Nanobody replacements against a tetracycline repressor-like domain

A lone tryptophan sits on a helix of the target, the C-terminal domain of a tetracycline repressor-like protein from Streptomycetaceae. The binder is a 123-residue nanobody. All structures and outcomes here come from structure prediction, and none has been tested experimentally.

Target sequence: MADPDLRRPVEETFAWLTDRLTGLLAEGRANGELDTGLDPASTATALVAVLQGGYVLARAADSVEVYARAMNGALGLLTAHVR

Starting nanobody: QVQLQESGGGLVQAGGSLRLTCALSERIDNLFFAGWFRQPPGKEREFVASLNVGPDSTHYTDSVKGRFTISRDNAENTLYLQMNSLKTEDTAVYYCAAAPGPFPLGADDFDYWGQGTQVTVSS

Co-folded model of the target and the binder:
Amino acid sequence: MADPDLRRPVEETFAWLTDRLTGLLAEGRANGELDTGLDPASTATALVAVLQGGYVLARAADSVEVYARAMNGALGLLTAHVR
Amino acid sequence: QVQLQESGGGLVQAGGSLRLTCALSERIDNLFFAGWFRQPPGKEREFVASLNVGPDSTHYTDSVKGRFTISRDNAENTLYLQMNSLKTEDTAVYYCAAAPGPFPLGADDFDYWGQGTQVTVSS
């Protein structure tokens, strides 16, 4: 059951994770370590979605392997942009 | 697997103070959320306070704001709830809980729970 008291804490965690990942990706692009075609904000949002989605799927499947597979897939997609 | 154990509950007069302690078997920095819930007599368990580990920020249900303070001691793997200006309405079993996932929308999304400690506030 959703608890209204948790909405703001969860929104804060989402913003914090997204901002940190966006900053890291933007720095990697500016340093020439990542492809200039990569959009840091969109990529960060996708990575956060995989983090949550992987956790949800792992709980549903009662399997940590499902989480690891989701994270490995996301990392694999990101490494396609590494120079 | 994270194990949690609460202590520090008891009987206290209204207006008094009490500090709850939660010992964790793992580093708090390995979690996204740690916090406190309570179950008043005859009612459903409700949120009290949370520590958002990444941003290192705290949140409280409206009825305890200004009276309760959540804090931690990383060296001791310990979470605290300082409860001041206690009211009879604060009578409940208090639970320490932790969420390894980033977006717990309710109690069901906290994977780890202590067994609870009774707090009774008399008038």

Numbering runs sequentially along each chain. The tryptophan, W16, shares a helical stretch with target P9, V10, E12, T13 and L17, while another carries target Q52, Y55 and R59. Each mutant is built from and compared with the incumbent, the best design so far. Replacements are always in the binder.

What does N52A/L105F do? In CDR2, N52 hydrogen-bonds to target E12 and the P9 backbone; in CDR3, L105 rests on target V10 and pairs backbones with D3. The mutant is expected to enhance affinity and becomes the incumbent. F105 keeps those contacts and adds target A2. A52 only grazes the helix, but binder P55 now reaches target T13 and binder F103 reaches target L17. A smaller residue at 52 may let the loops settle closer, though either replacement could be responsible.

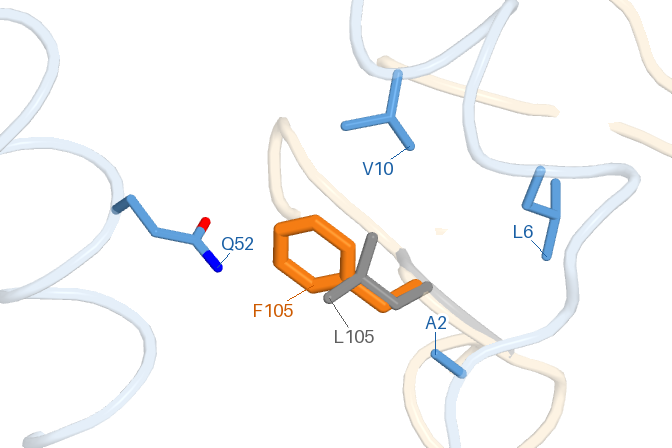
L105F beside target A2, L6, V10 and Q52, with the old side chain gray, the new one orange and target residues blue. Each close-up shows one of several predicted models, with close polar atoms joined by dashes; some don't hold up in repeat predictions, and the text doesn't count them.

What follows from A52N/G54A, where A52 grazes target P9 and T13 and G54 grazes W16? The predicted effect is negative. N52 regains its bond to the P9 backbone, and A54 meets target T13 and W16, yet the newly won contacts of binder P55 and F103 disappear. Added bulk in CDR2 plausibly holds the binder off the helix.

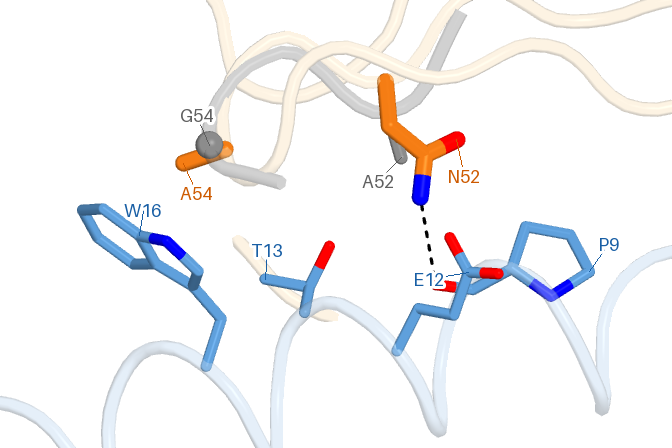
A52N/G54A with target P9, E12, T13 and W16.

How does H59I/F105R fare? H59, in CDR2, lies on target P9 and hydrogen-bonds to E12, while F105 covers target A2 and V10. The predicted loss is large. I59 cannot bond to E12, and R105 keeps the backbone pairing but leaves V10. Each probably mismatches its partner, one removing a polar group from an acid, the other bringing charge to a hydrophobic spot.

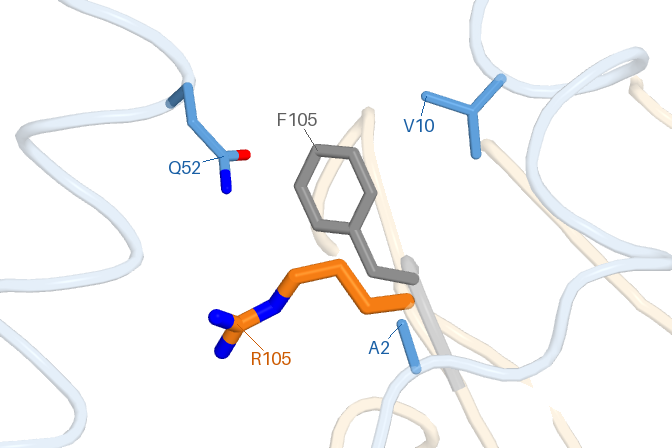
F105R with target A2, V10 and Q52.

What about F32N/S50L, given that F32 in CDR1 leans on target L17 and S50 in CDR2 skims P9? Predicted affinity is about unchanged, and the incumbent stays. L50 packs against target L6 and P9, and CDR3 gains contacts with target Y55 and Q52. However, N32 has no steady partner, and binder S57 and H59 release target E12. Gains and losses appear to cancel.

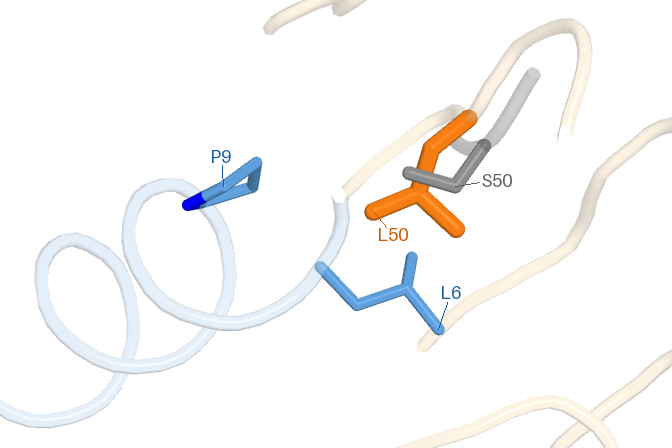
S50L with target L6 and P9.

What comes of P55W/G106A? P55, in CDR2, sits against target T13 and W16, and G106, in CDR3, brushes target M1, D3 and L6. A large loss is predicted, with no reliable binding pose. Tryptophan may crowd W16 or deprive the loop of proline's rigidity, but this pair alone cannot assign the cause.

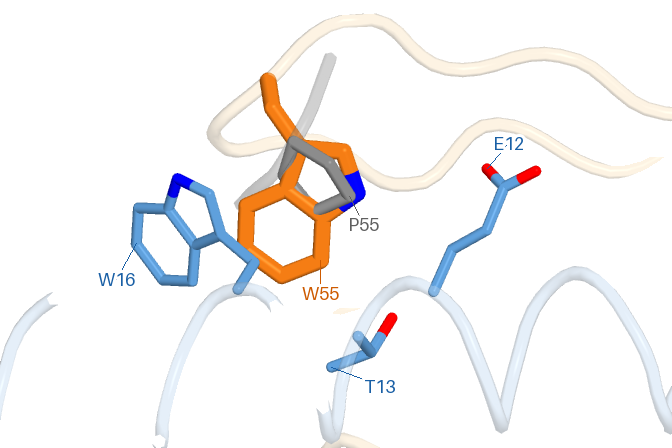
P55W laid onto the earlier design's pose, with target E12, T13 and W16.

Where does F33L/S50T lead, when F33 in CDR1 spans target P9, V10 and T13 and S50 skims P9? It is expected to reduce affinity. L33 and T50 both pack only on P9, and binder F103 loses target L17 and V48. Leucine seems too small to cover the helix as the ring does.

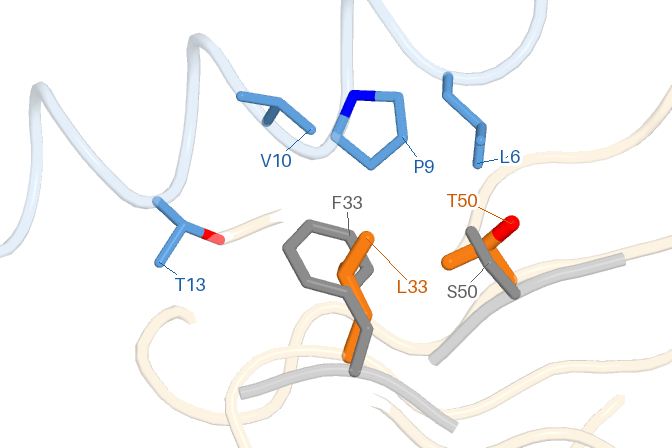
F33L/S50T with target L6, P9, V10 and T13.

What happens with A99T/G106A? In CDR3, A99 has no steady partner and G106 brushes the target's N-terminus. The predicted effect is positive, making this the incumbent. T99 hydrogen-bonds to target Y55, binder P102 packs on that ring, and binder F32 adds target T13 and L51. A106 touches as lightly as glycine did, though it may stiffen the loop. Its acceptance here points to P55W as the earlier problem.

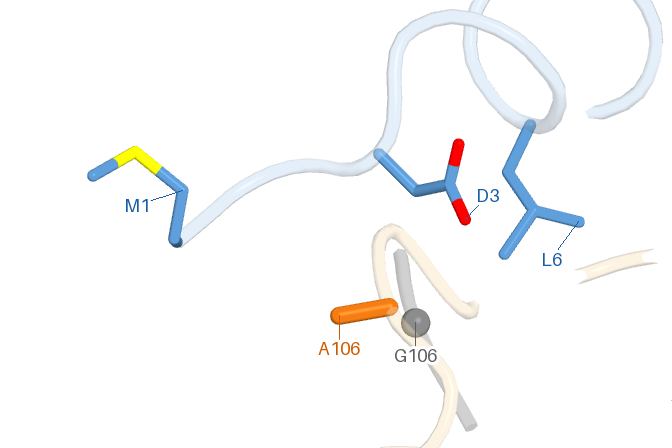
G106A with target M1, D3 and L6.

How does G54H/F103Y compare? G54 grazes target W16, while F103 nestles among target V10, T13, F14, L17, V48 and Q52. Predicted affinity falls sharply, and no dependable pose emerges. A hydroxyl may be costly to bury in that largely nonpolar pocket, and histidine may crowd CDR2.

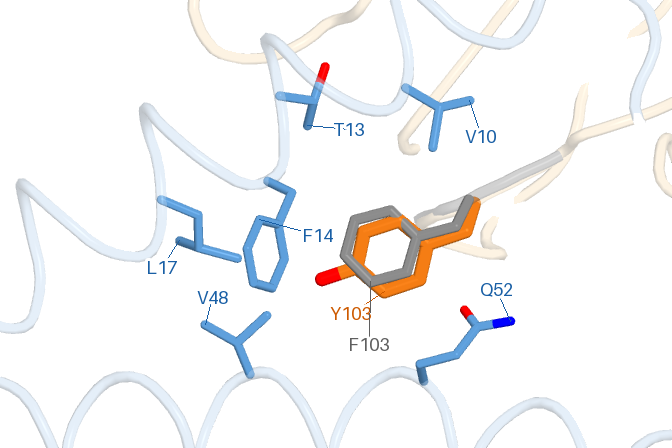
F103Y with target V10, T13, F14, L17, V48 and Q52.

What is the effect of P102H/P104T? In CDR3, P102 lies on target L51, Q52 and Y55, and P104 on V10. The result is a large predicted loss, without a credible complex. These prolines flank binder F103 and probably shape the turn that presents it.

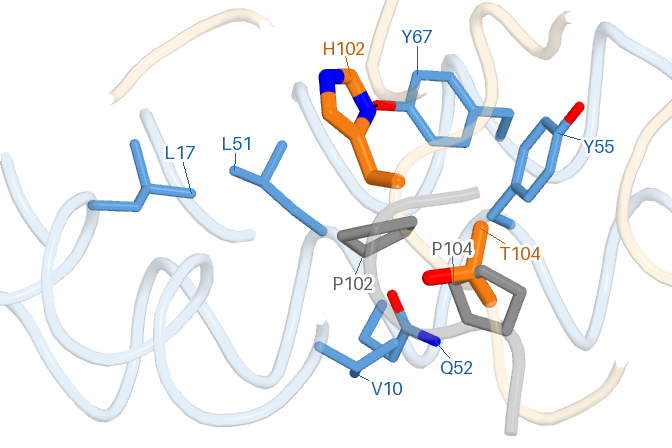
P102H/P104T with target V10, L17, L51, Q52, Y55 and Y67.

And P55D/P102A, which replaces the proline on target T13 and W16 and the one on L51, Q52 and Y55? It is expected to reduce affinity greatly, and its placement is uncertain. Both loops lose a backbone restraint, and aspartate could be repelled by target E12.

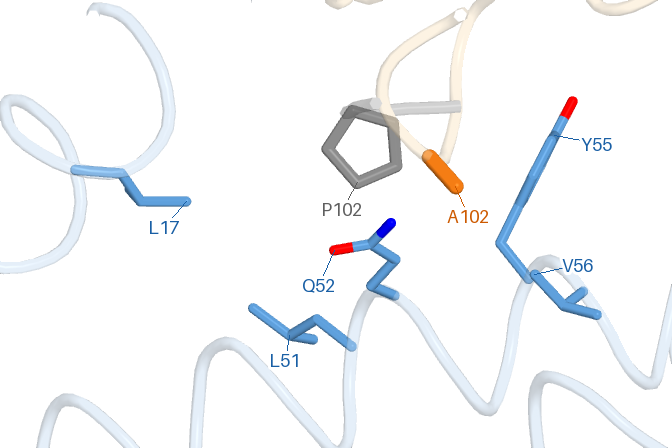
P102A with target L17, L51, Q52, Y55 and V56.

What does F32L/F103Y bring, with F32 now on target T13, L17 and L51 and F103 in its pocket? The predicted effect is strongly negative, again with no trustworthy pose. Tyrosine at 103 is the shared suspect, although the smaller L32 may contribute.

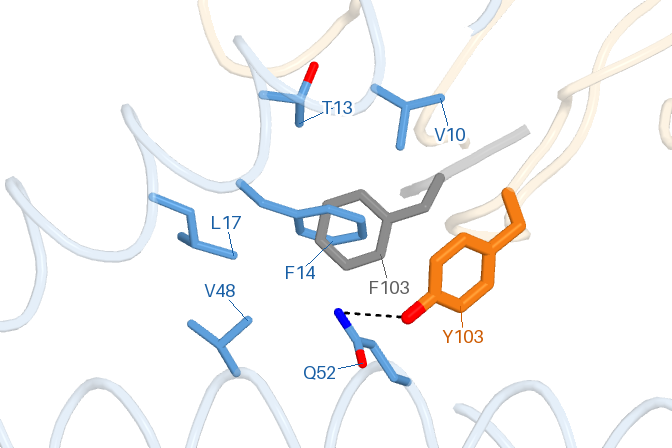
F103Y amid target V10, T13, F14, L17, V48 and Q52.

How does T99I/P104A turn out? T99 bonds to target Y55, and P104 touches target V10. A steep predicted loss leaves the pose unresolved. Isoleucine lacks the hydroxyl and alanine may loosen the turn, and their effects cannot be separated.

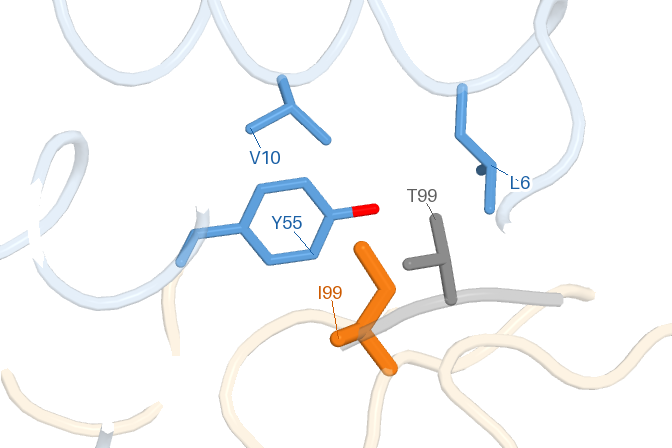
T99I with target L6, V10 and Y55.

What results from F32L/H59L? F32 covers target T13, L17 and L51; H59 rests on target R8 and P9 and bonds to E12. Affinity is expected to drop greatly, with no convincing pose. Like isoleucine, leucine at 59 offers E12 no hydrogen bond, but F32L remains a possible cause too.

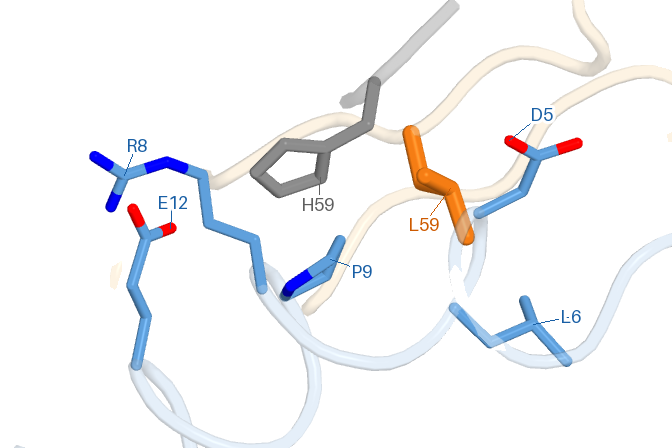
H59L with target D5, L6, R8, P9 and E12.

What does G101L/F103L do in CDR3, where G101 skims target Y55 and F103 fills the pocket by target F14? This is a predicted gain, and the mutant takes over as incumbent. L101 packs on target Q52 and Y55. L103 gives up target L17 and V48 but keeps the rest of the pocket and adds a backbone hydrogen bond to Q52. Binder P100 now meets Y55, while binder T99 and P102 let go of it. Broader packing along this helix plausibly outweighs the shallower pocket filling.

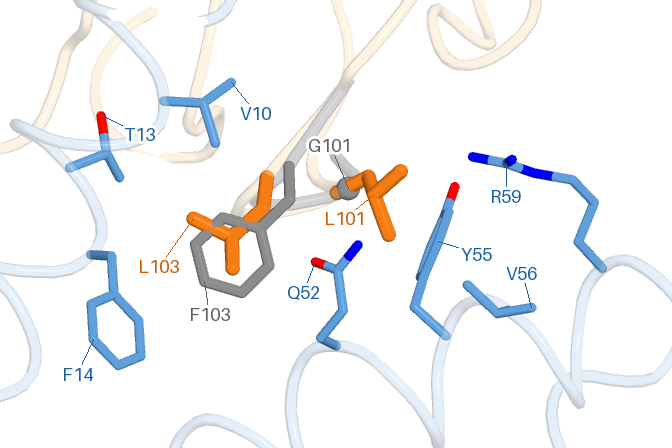
G101L/F103L with target V10, T13, F14, Q52, Y55, V56 and R59.

What follows from L103Y/D111F? L103 occupies the pocket, and D111, in CDR3, bonds to target Y55 and forms a salt bridge with R59. The predicted loss is large. Y103 reaches target V48 but loses T13 and the backbone bond to Q52. F111 lies against target R59, S63 and V64, which probably compensates poorly for the lost charge pair.

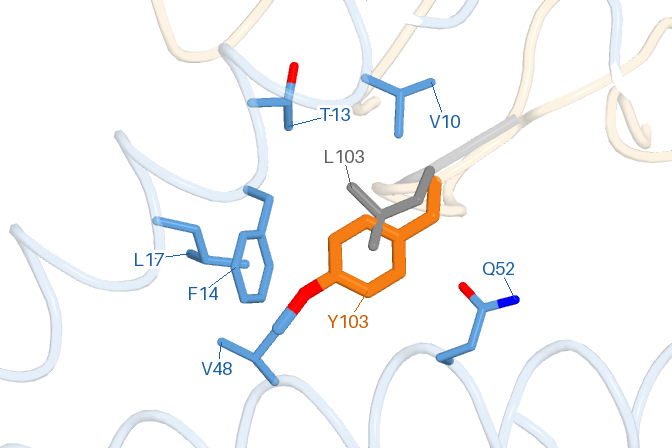
L103Y with target V10, T13, F14, L17, V48 and Q52.

How does L103 on target V10, T13, F14 and Q52, together with P55 on T13 and W16, respond to P55V/L103T? The predicted effect is strongly negative, and no firm pose is found. Threonine is likely too short and polar for the pocket, while valine lacks proline's backbone constraint.

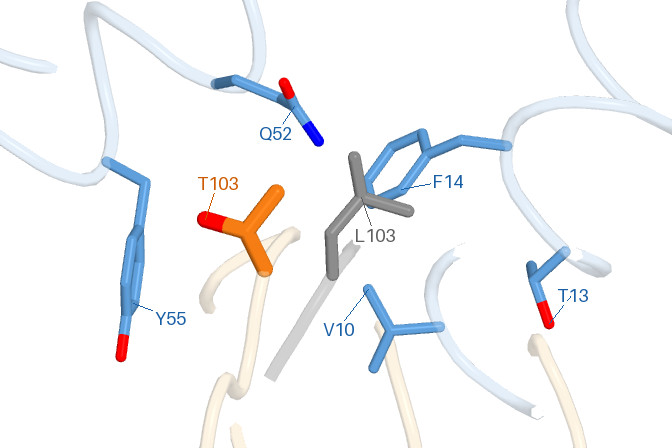
L103T with target V10, T13, F14, Q52 and Y55.

What about F32S/L103Y, with F32 touching target L17 and L103 in the pocket? It is expected to reduce affinity substantially. S32 finds no steady partner, Y103 again forfeits target T13 and the Q52 bond, and binder L101 slips off Q52. Every mutant with tyrosine at 103 fares badly, suggesting a poor fit, though it never appears alone.

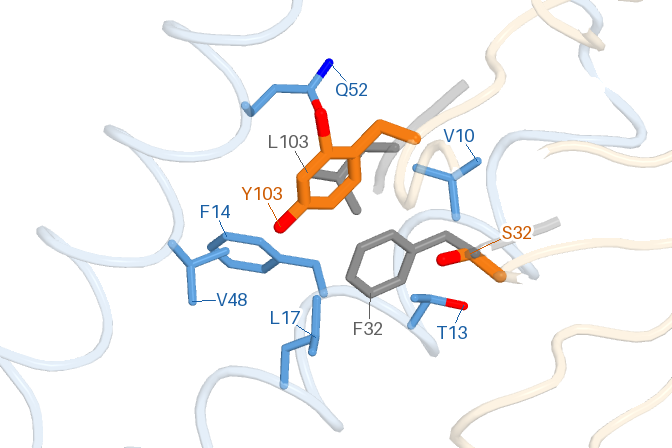
F32S/L103Y with target V10, T13, F14, L17, V48 and Q52.

What comes of S57R/D109W? S57, in CDR2, hydrogen-bonds to target E12, and D109, in CDR3, forms a salt bridge with target R59. A large loss is predicted. The pose shifts, with W109 moving to target A2, D3, L6 and V10, and binder R57 only grazing E12 despite its opposite charge. The aspartate probably helps hold the binder in register.

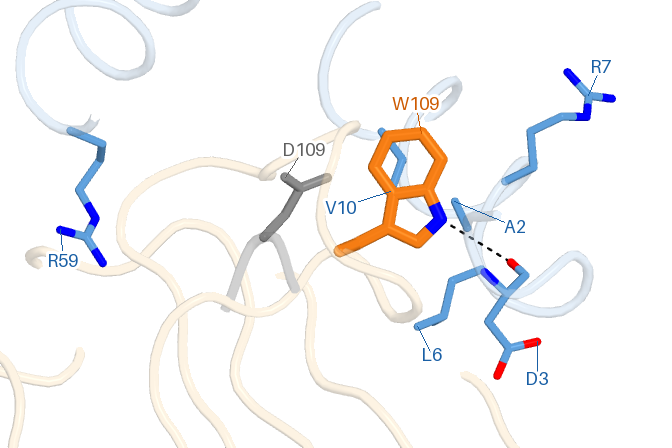
D109W with target A2, D3, L6, R7, V10 and R59.

Where does H59V/P104I lead, when H59 meets target R8, P9 and E12 and P104 just brushes L6 and V10? Predicted affinity falls steeply, with no reliable pose. Valine cannot bond to E12, and so lightly touching a proline would likely matter through loop shape.

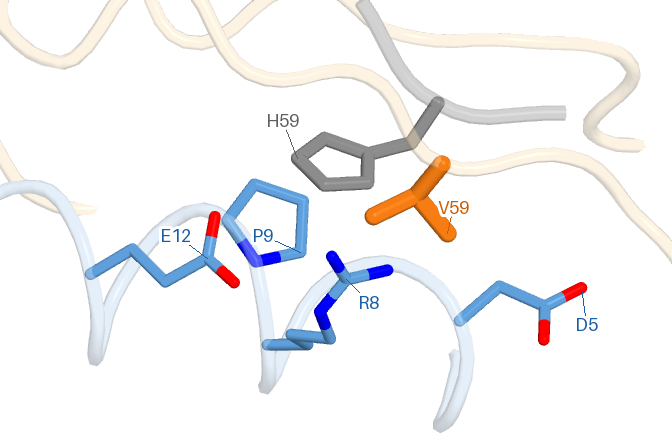
H59V with target D5, R8, P9 and E12.

The best design overall carries N52A/A99T/G101L/F103L/L105F/G106A. Its modelled interface is confident, and its predicted affinity is far above that of the start.

Final nanobody: QVQLQESGGGLVQAGGSLRLTCALSERIDNLFFAGWFRQPPGKEREFVASLAVGPDSTHYTDSVKGRFTISRDNAENTLYLQMNSLKTEDTAVYYCAATPLPLPFAADDFDYWGQGTQVTVSS

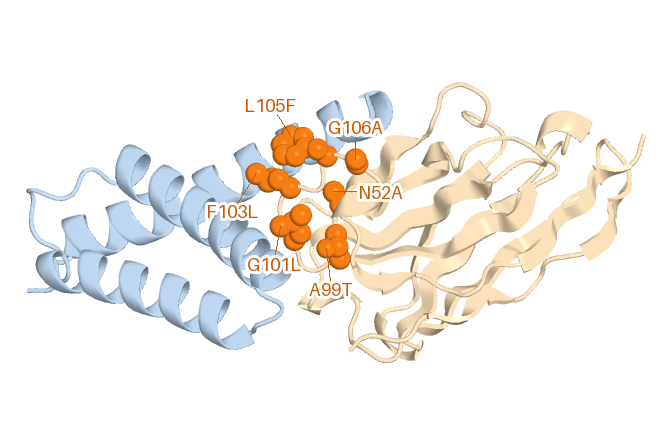
The final complex, with the target pale blue, the binder pale orange and side chains that differ from the start as orange spheres.

The predictions favor nonpolar coverage of this target's helices, bordered by polar anchors, although paired replacements leave individual contributions uncertain. The pocket formed by target V10, T13, F14 and Q52 suits leucine or phenylalanine at binder 103. Leucine at binder 101 covers target Q52 and Y55, and phenylalanines at binder 33 and 105 cover the surface around target V10. Target E12 is served by binder S57 and H59, and target R59 by binder D109 and D111.

The predictions also favor small residues at binder 52 and 54 and keeping the prolines at 55, 102 and 104. They argue against tyrosine or threonine at 103, aliphatic residues at 59, arginine at 105, and trading either aspartate at target R59 for an aromatic ring.